# Interface edits in a minibinder against a Muribaculaceae RNA methyltransferase

The binder covered a largely helical surface of an RNA methyltransferase from Muribaculaceae, where methionines and aromatic side chains lay among charged residues and loops. All structures and binding outcomes described here were computed, and none was tested by experiment.

Target sequence: MQLTNQMRKDVAALDEARTRRQARLFKAEGQKCVNDTLGHFTLHSLYATAAWAEANDGLVSLAADRMAVVTRRDLERMSHLSTPPQVIAVYDMPKECIPSNIGVDNLALVLDCIQDPGNMGTIMRVADWFGVETVVCSADSADPYSPKAIMASMGSISRVRPVRTDIAGLLQKTEATVCGTFLDGTDLYRSDLPQSGVIVMGSEGHGISDSVASMVDMRLKIPAYPPERNGAESLNVGMATAIIMAEFRRRQMQ

Starting 66-residue binder: MDDLDDFFSRFNDDALERFLKFFSYTEDDLDALARMFDRHGEDFEDFFDFLFGADEFLRELFRRDR

Each mutant was made from the best design so far, the incumbent, and compared with it. Edits always refer to binder residues.

## F57H

F57, in binder helix 5, rested against target K32, M151 and M154. For the F57H mutant, binding was expected to be weaker than the incumbent's. The binder could no longer be placed reliably, perhaps because the smaller, more polar imidazole suited the methionine surface poorly. F57 was retained.

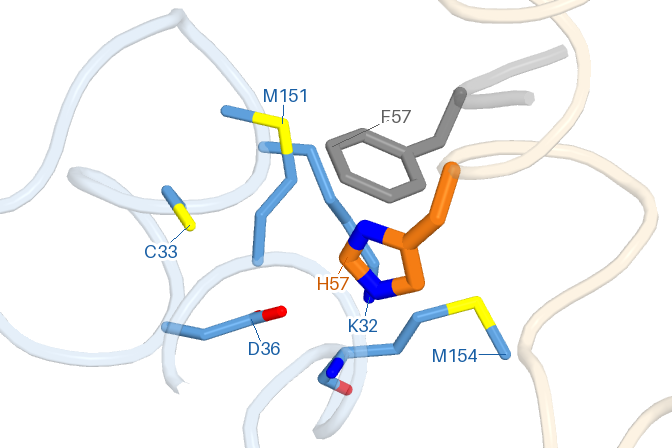
F57H laid onto the earlier pose, with the old side chain gray, the new one orange, and target residues including K32, M151 and M154 blue. These views use one predicted model apiece and draw its polar contacts as dashes; some don't hold up in repeat predictions, and the text doesn't count them.

## M36H

M36, in binder helix 3, touched target I243. With M36H in place, predicted binding went up. The histidine kept that contact, reached target Y189, I222 and P223, and hydrogen-bonded to Y189 and the P223 backbone. A compact ring with polar nitrogens probably satisfied groups that methionine could not. This mutant became the incumbent.

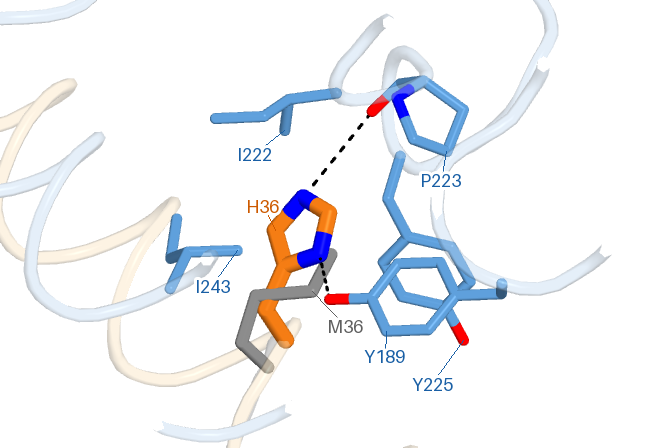
M36H among target Y189, I222, P223, Y225 and I243.

## R64F

R64, in binder helix 5, had no lasting contact with the target. Per the model, R64F probably enhanced recognition. The new ring lay against target H80, and binder F37 gained contact with target A242. A rigid aromatic group may have settled against the histidine more readily than a flexible, charged chain. The edit was carried forward.

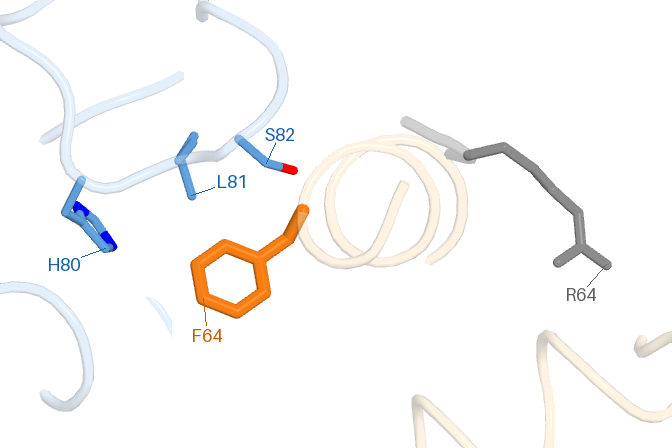
R64F near target H80, L81 and S82, with the old binder laid onto the new pose.

## E42I and L51Y

Binder loop residue E42 touched target A246, while L51 in helix 4 met target R125 and made a backbone hydrogen bond to it. As a result of E42I and L51Y, much predicted affinity was lost. No dependable pose emerged. Tyrosine may have been too bulky beside target R125, but the edits were not separated, and both were dropped.

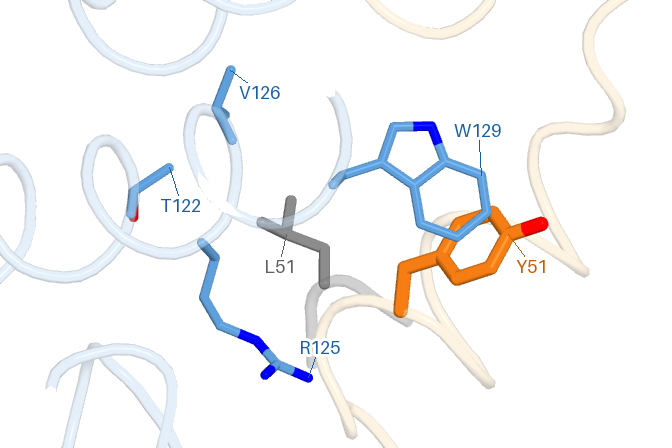
L51Y laid onto the earlier pose beside target T122, R125, V126 and W129.

## R63Y

R63, in binder helix 5, touched target T83, made a backbone hydrogen bond to S82 and sat near the like-charged R72. When R63Y was introduced, the modelled complex was about as tight as before. Tyrosine kept only the T83 contact, so relief of repulsion may have offset the lost hydrogen bond. The incumbent stood.

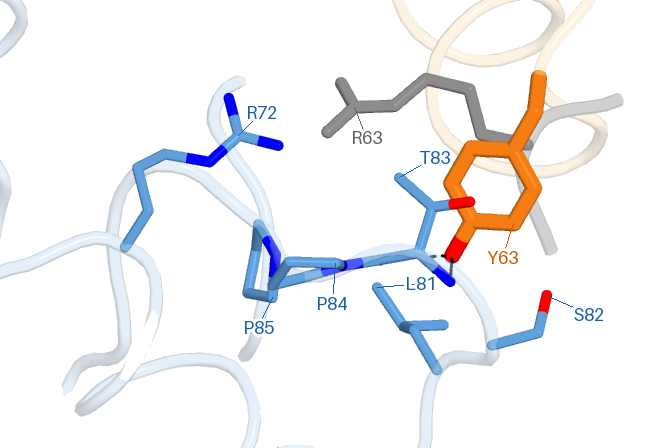
R63Y beside target R72, S82 and T83.

## F47Y, F52Y, R63V and F64M

In binder helix 4, F47 lay against target W129, F130 and A242, and F52 grazed M154. Binder R63 engaged target S82 and T83, and binder F64 met target H80. For the mutant combining F47Y, F52Y, R63V and F64M, binding was expected to be far weaker than the incumbent's.

Y47 lost target A242 and V63 only brushed target T83, although Y52 reached target M239 and M64 shifted to target L81, T83 and M151. Burying new hydroxyls may have been costly, but no single edit could be blamed. None was kept.

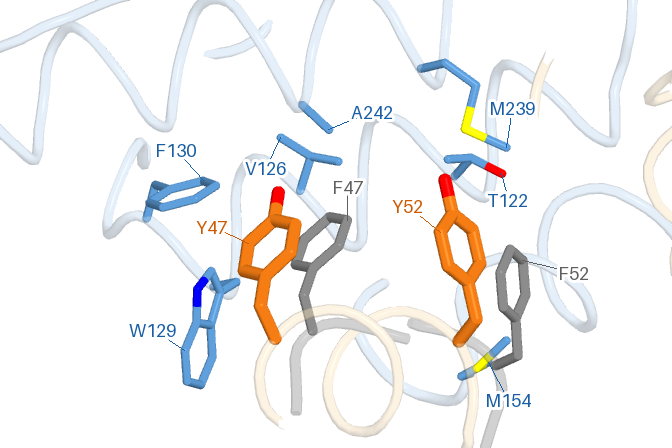
F47Y and F52Y with target W129, F130, M154, M239 and A242.

## F37W and E60I

F37, in binder helix 3, contacted target A242, I243 and A246, and E60 in helix 5 hydrogen-bonded to the backbone of target Q31. With F37W and E60I, predicted binding went down. The indole touched target F130 and A246 but neither A242 nor I243, I60 found no stable partner, and binder H36 lost its bond to target P223. Either the extra bulk or the missing carboxylate could have been responsible. Both edits were discarded.

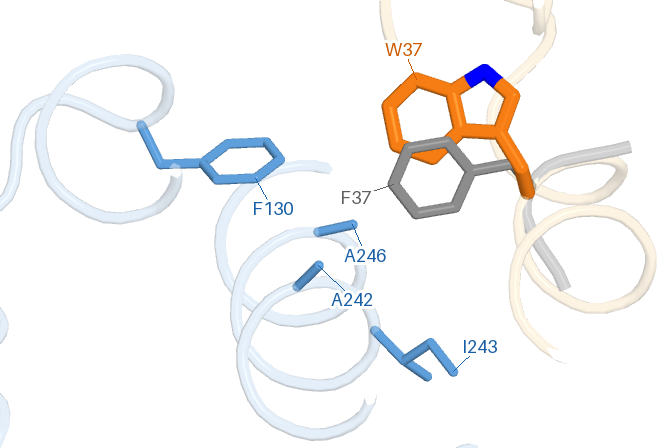
F37W beside target F130, A242, I243 and A246.

## L33R, R35G, R39Q and L61N

In binder helix 3, L33 covered target M239 and I243, while R35 and R39 leaned on target Y225. Binder L61, in helix 5, skimmed target M151. Per the model, L33R, R35G, R39Q and L61N together probably impaired recognition severely. The binder's position became uncertain. A charge on a nonpolar patch and a glycine within a helix were plausible causes, though neither was isolated. The set was rejected.

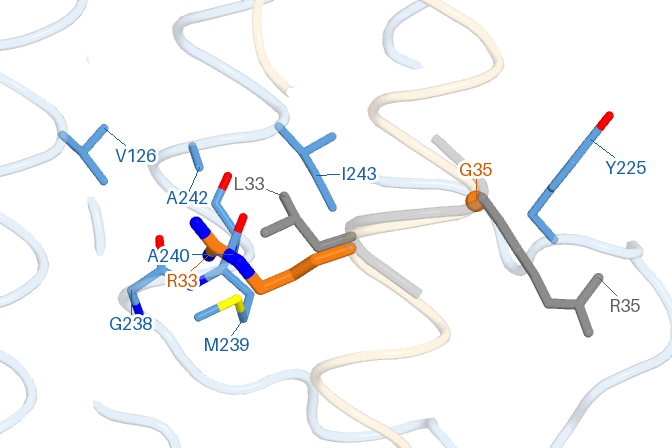
L33R and R35G laid onto the earlier pose near target Y225, M239 and I243.

## F50L

F50, in binder helix 4, spanned target R125, D128 and W129, with a backbone hydrogen bond to R125. As a result of F50L, predicted affinity was lost. Leucine preserved the bond but otherwise rested only on W129, suggesting that it covered less of this surface than the ring had. Binder H36 also lost its hold on target P223. The incumbent was unchanged.

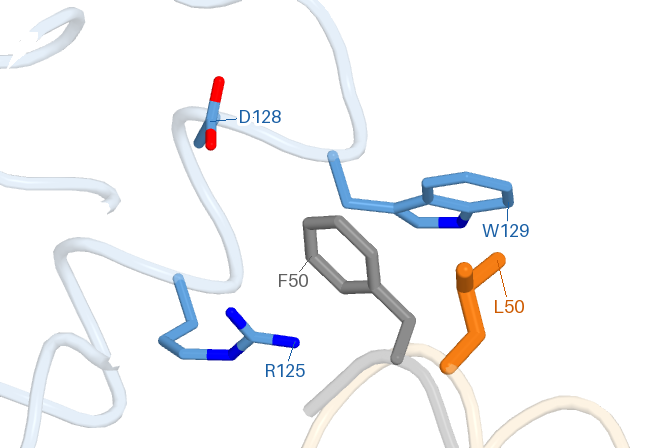
F50L with target R125, D128 and W129.

## H36W and F37L

Binder H36 hydrogen-bonded to target Y189 and the P223 backbone, and its neighbour F37 covered target A242, I243 and A246. When H36W and F37L were introduced, the modelled complex was far weaker. W36 kept the Y189 bond and an I243 contact but lost P223, while L37 had no consistent partner. Binder F47 also left target W129 and F130, suggesting that a poor fit in helix 3 had spread. Neither edit was retained.

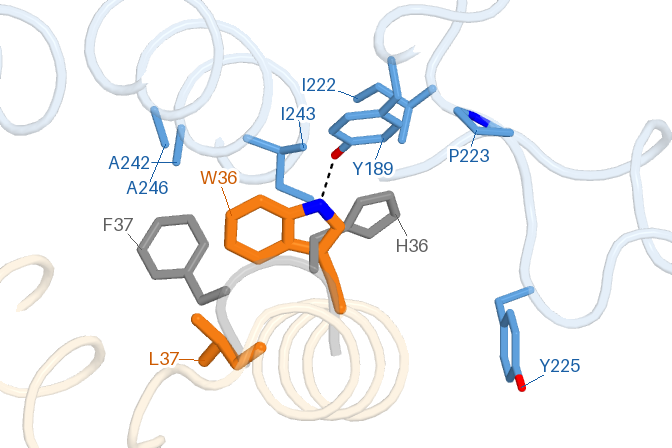
H36W and F37L with target Y189, P223, A242, I243 and A246.

## R35E and R39F

Binder R35 and R39 both touched target Y225, with R35 close to the positive target R229. For the R35E and R39F mutant, binding was expected to be weaker than the incumbent's. F39 maintained the Y225 contact, whereas E35 only grazed target Y225, P226 and R229. Arginine's reach may have mattered more than its charge mismatch, although R39F could also have contributed. Both arginines stayed.

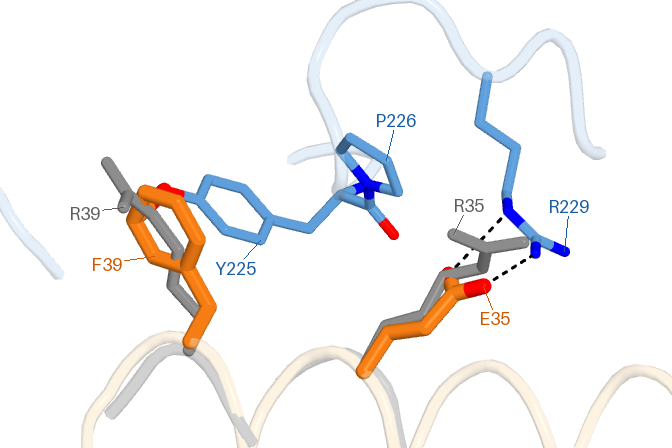
R35E and R39F near target Y225, P226 and R229.

## F22V and L51Q

F22, in binder helix 2, sat against target K148, M151 and A152, with a backbone hydrogen bond to K148. Binder L51 engaged target R125. With F22V and L51Q, predicted binding fell sharply. No trustworthy pose remained, so the loss of nonpolar bulk at either site was only a possible explanation. The edits were dropped.

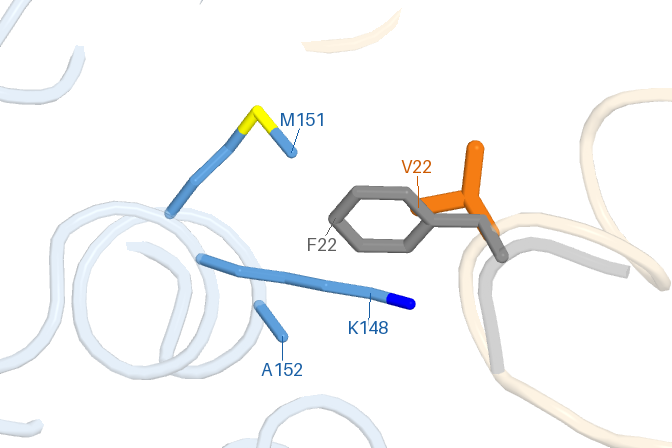
F22V beside target K148, M151 and A152.

## L30I and A54D

L30, in binder helix 3, touched target M239, while binder loop residue A54 had no regular partner. Per the model, L30I with A54D probably enhanced recognition. I30 only brushed M239, and D54 made no persistent contact. Elsewhere, binder E60 settled against target Q31, and binder R35 was no longer near target R229. These shifts did not clearly explain the gain. Both edits were carried forward.

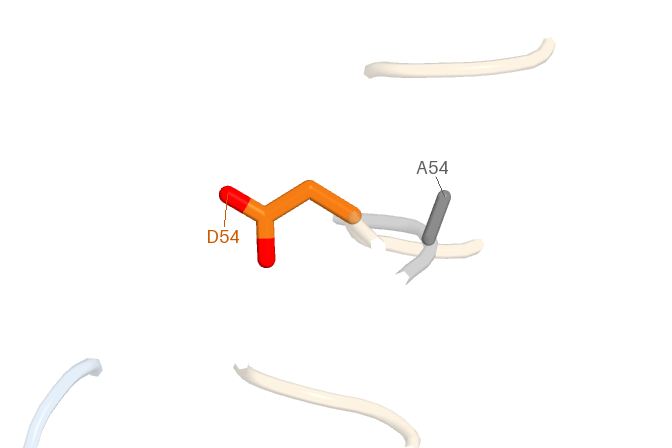
A54D, with no target residue near enough to be drawn.

## H40R, E42F, F50L and L51V

H40, in binder helix 3, touched target Y189, and binder E42 now lacked a stable contact. Binder F50 spanned target R125, D128 and W129, and binder L51 also met R125. As a result of H40R, E42F, F50L and L51V, predicted affinity was gained.

R40 formed a salt bridge with target E247 despite the nearby R250 and R251, and F42 covered target A246 and R250. L50 contacted target R125, V126 and W129, while V51 grazed target M154 and M239. Because F50L alone had been unfavorable in an earlier design, the accompanying edits may have outweighed it or altered its fit. All four entered the incumbent.

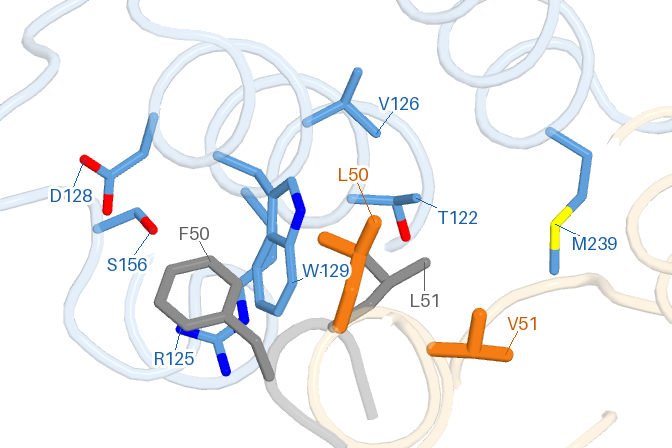
F50L and L51V with target R125, V126, W129 and M239.

## A32I and F37W

In binder helix 3, A32 touched target E233, and F37 still covered target A242, I243 and A246. When A32I and F37W were introduced, the modelled complex was weaker. I32 moved to target L235, and target E233 lost its salt bridge with binder R35 and its hydrogen bond with binder H36. W37 touched only target F130, again hinting that an indole fitted poorly, though F37W was never tested alone. Neither edit was kept.

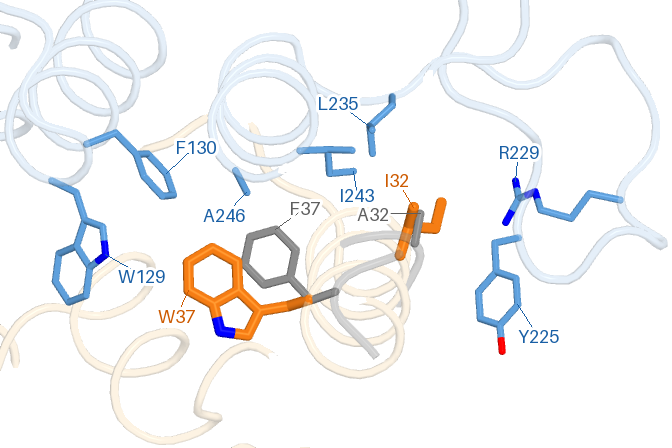
F37W and A32I with target F130, L235, I243 and A246.

## F22L and F57Q

Binder F22 lay on target K148, M151 and A152, and binder F57 on target M151 and M154. For the F22L and F57Q mutant, binding was expected to be far weaker than the incumbent's. As with the earlier replacements of either ring, the binder could not be positioned with confidence, suggesting that aromatic cover around target M151 helped anchor it. Both phenylalanines were retained.

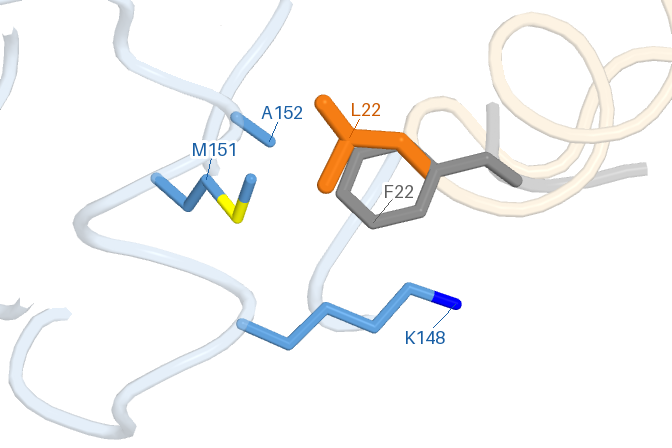
F22L beside target K148, M151 and A152.

## S24N and D65Y

Binder loop residue S24 hydrogen-bonded to target D116 and, through its backbone, to N236. D65, near the binder's C terminus, skimmed target S82. With S24N and D65Y, predicted binding went up.

N24 kept the backbone bond and touched D116 without bonding to it. Y65 hydrogen-bonded to target H80 and lay against L81 and M151, while binder F64 left M151 and gained a backbone-to-backbone bond with target S82. Fuller engagement of this target loop was a plausible reason, although the edits were not separated. Both were kept.

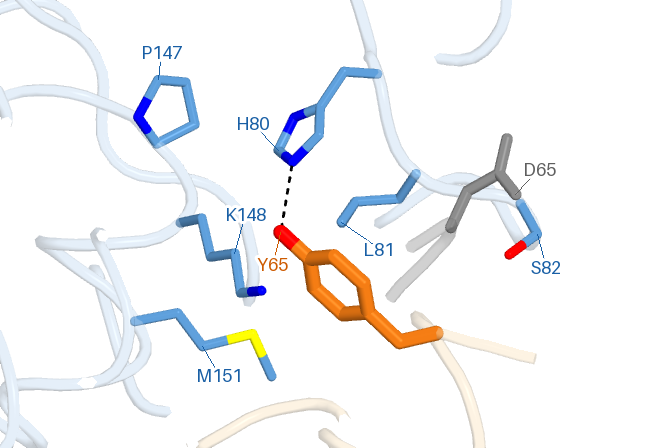
D65Y with target H80, L81, S82 and M151.

## The final design and what the target favors

The best design carried S24N, L30I, M36H, H40R, E42F, F50L, L51V, A54D, R64F and D65Y. Its interface was confidently modelled, and its predicted binding was far better than that of the start.

Final sequence: MDDLDDFFSRFNDDALERFLKFFNYTEDDIDALARHFDRRGFDFEDFFDLVFGDDEFLRELFRFYR

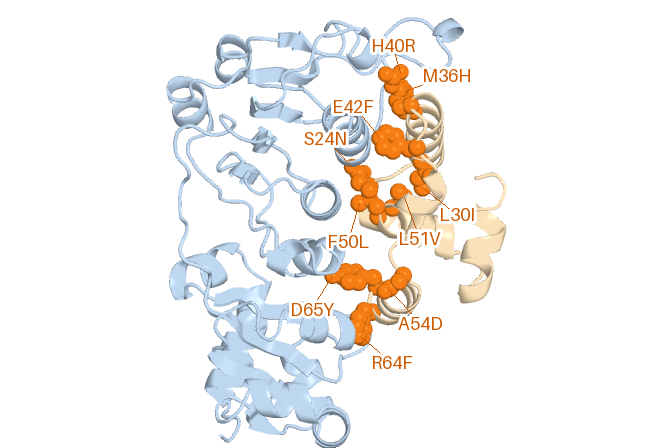
The final complex, with the target pale blue, the binder pale orange and side chains that differ from the start shown as orange spheres.

The predictions favored phenylalanine at binder positions 22 and 57, over the surface around target M151, and nonpolar side chains at 33, 37 and 47, facing target M239, I243, W129 and F130. Binder Y25, which was never edited, hydrogen-bonded to target T122 in both the starting and final designs. The clearest gains, each isolated by a single edit, came from histidine at 36, bonding to target Y189 and P223, and phenylalanine at 64, beside the target loop bearing H80. Arginine at 40, phenylalanine at 42 and tyrosine at 65 were favored only as parts of combinations, while position 63 tolerated tyrosine.

The predictions disfavored histidine at binder position 57 and leucine at 50 on its own. Less directly, through combined edits, they argued against smaller side chains at 22, tryptophan at 36 or 37, leucine at 37, a charge at 33, loss of arginine at 35, and large or polar residues at 51. Overall, they favored closely fitted nonpolar side chains on the target's hydrophobic patches, with polar groups placed where the target offered a partner.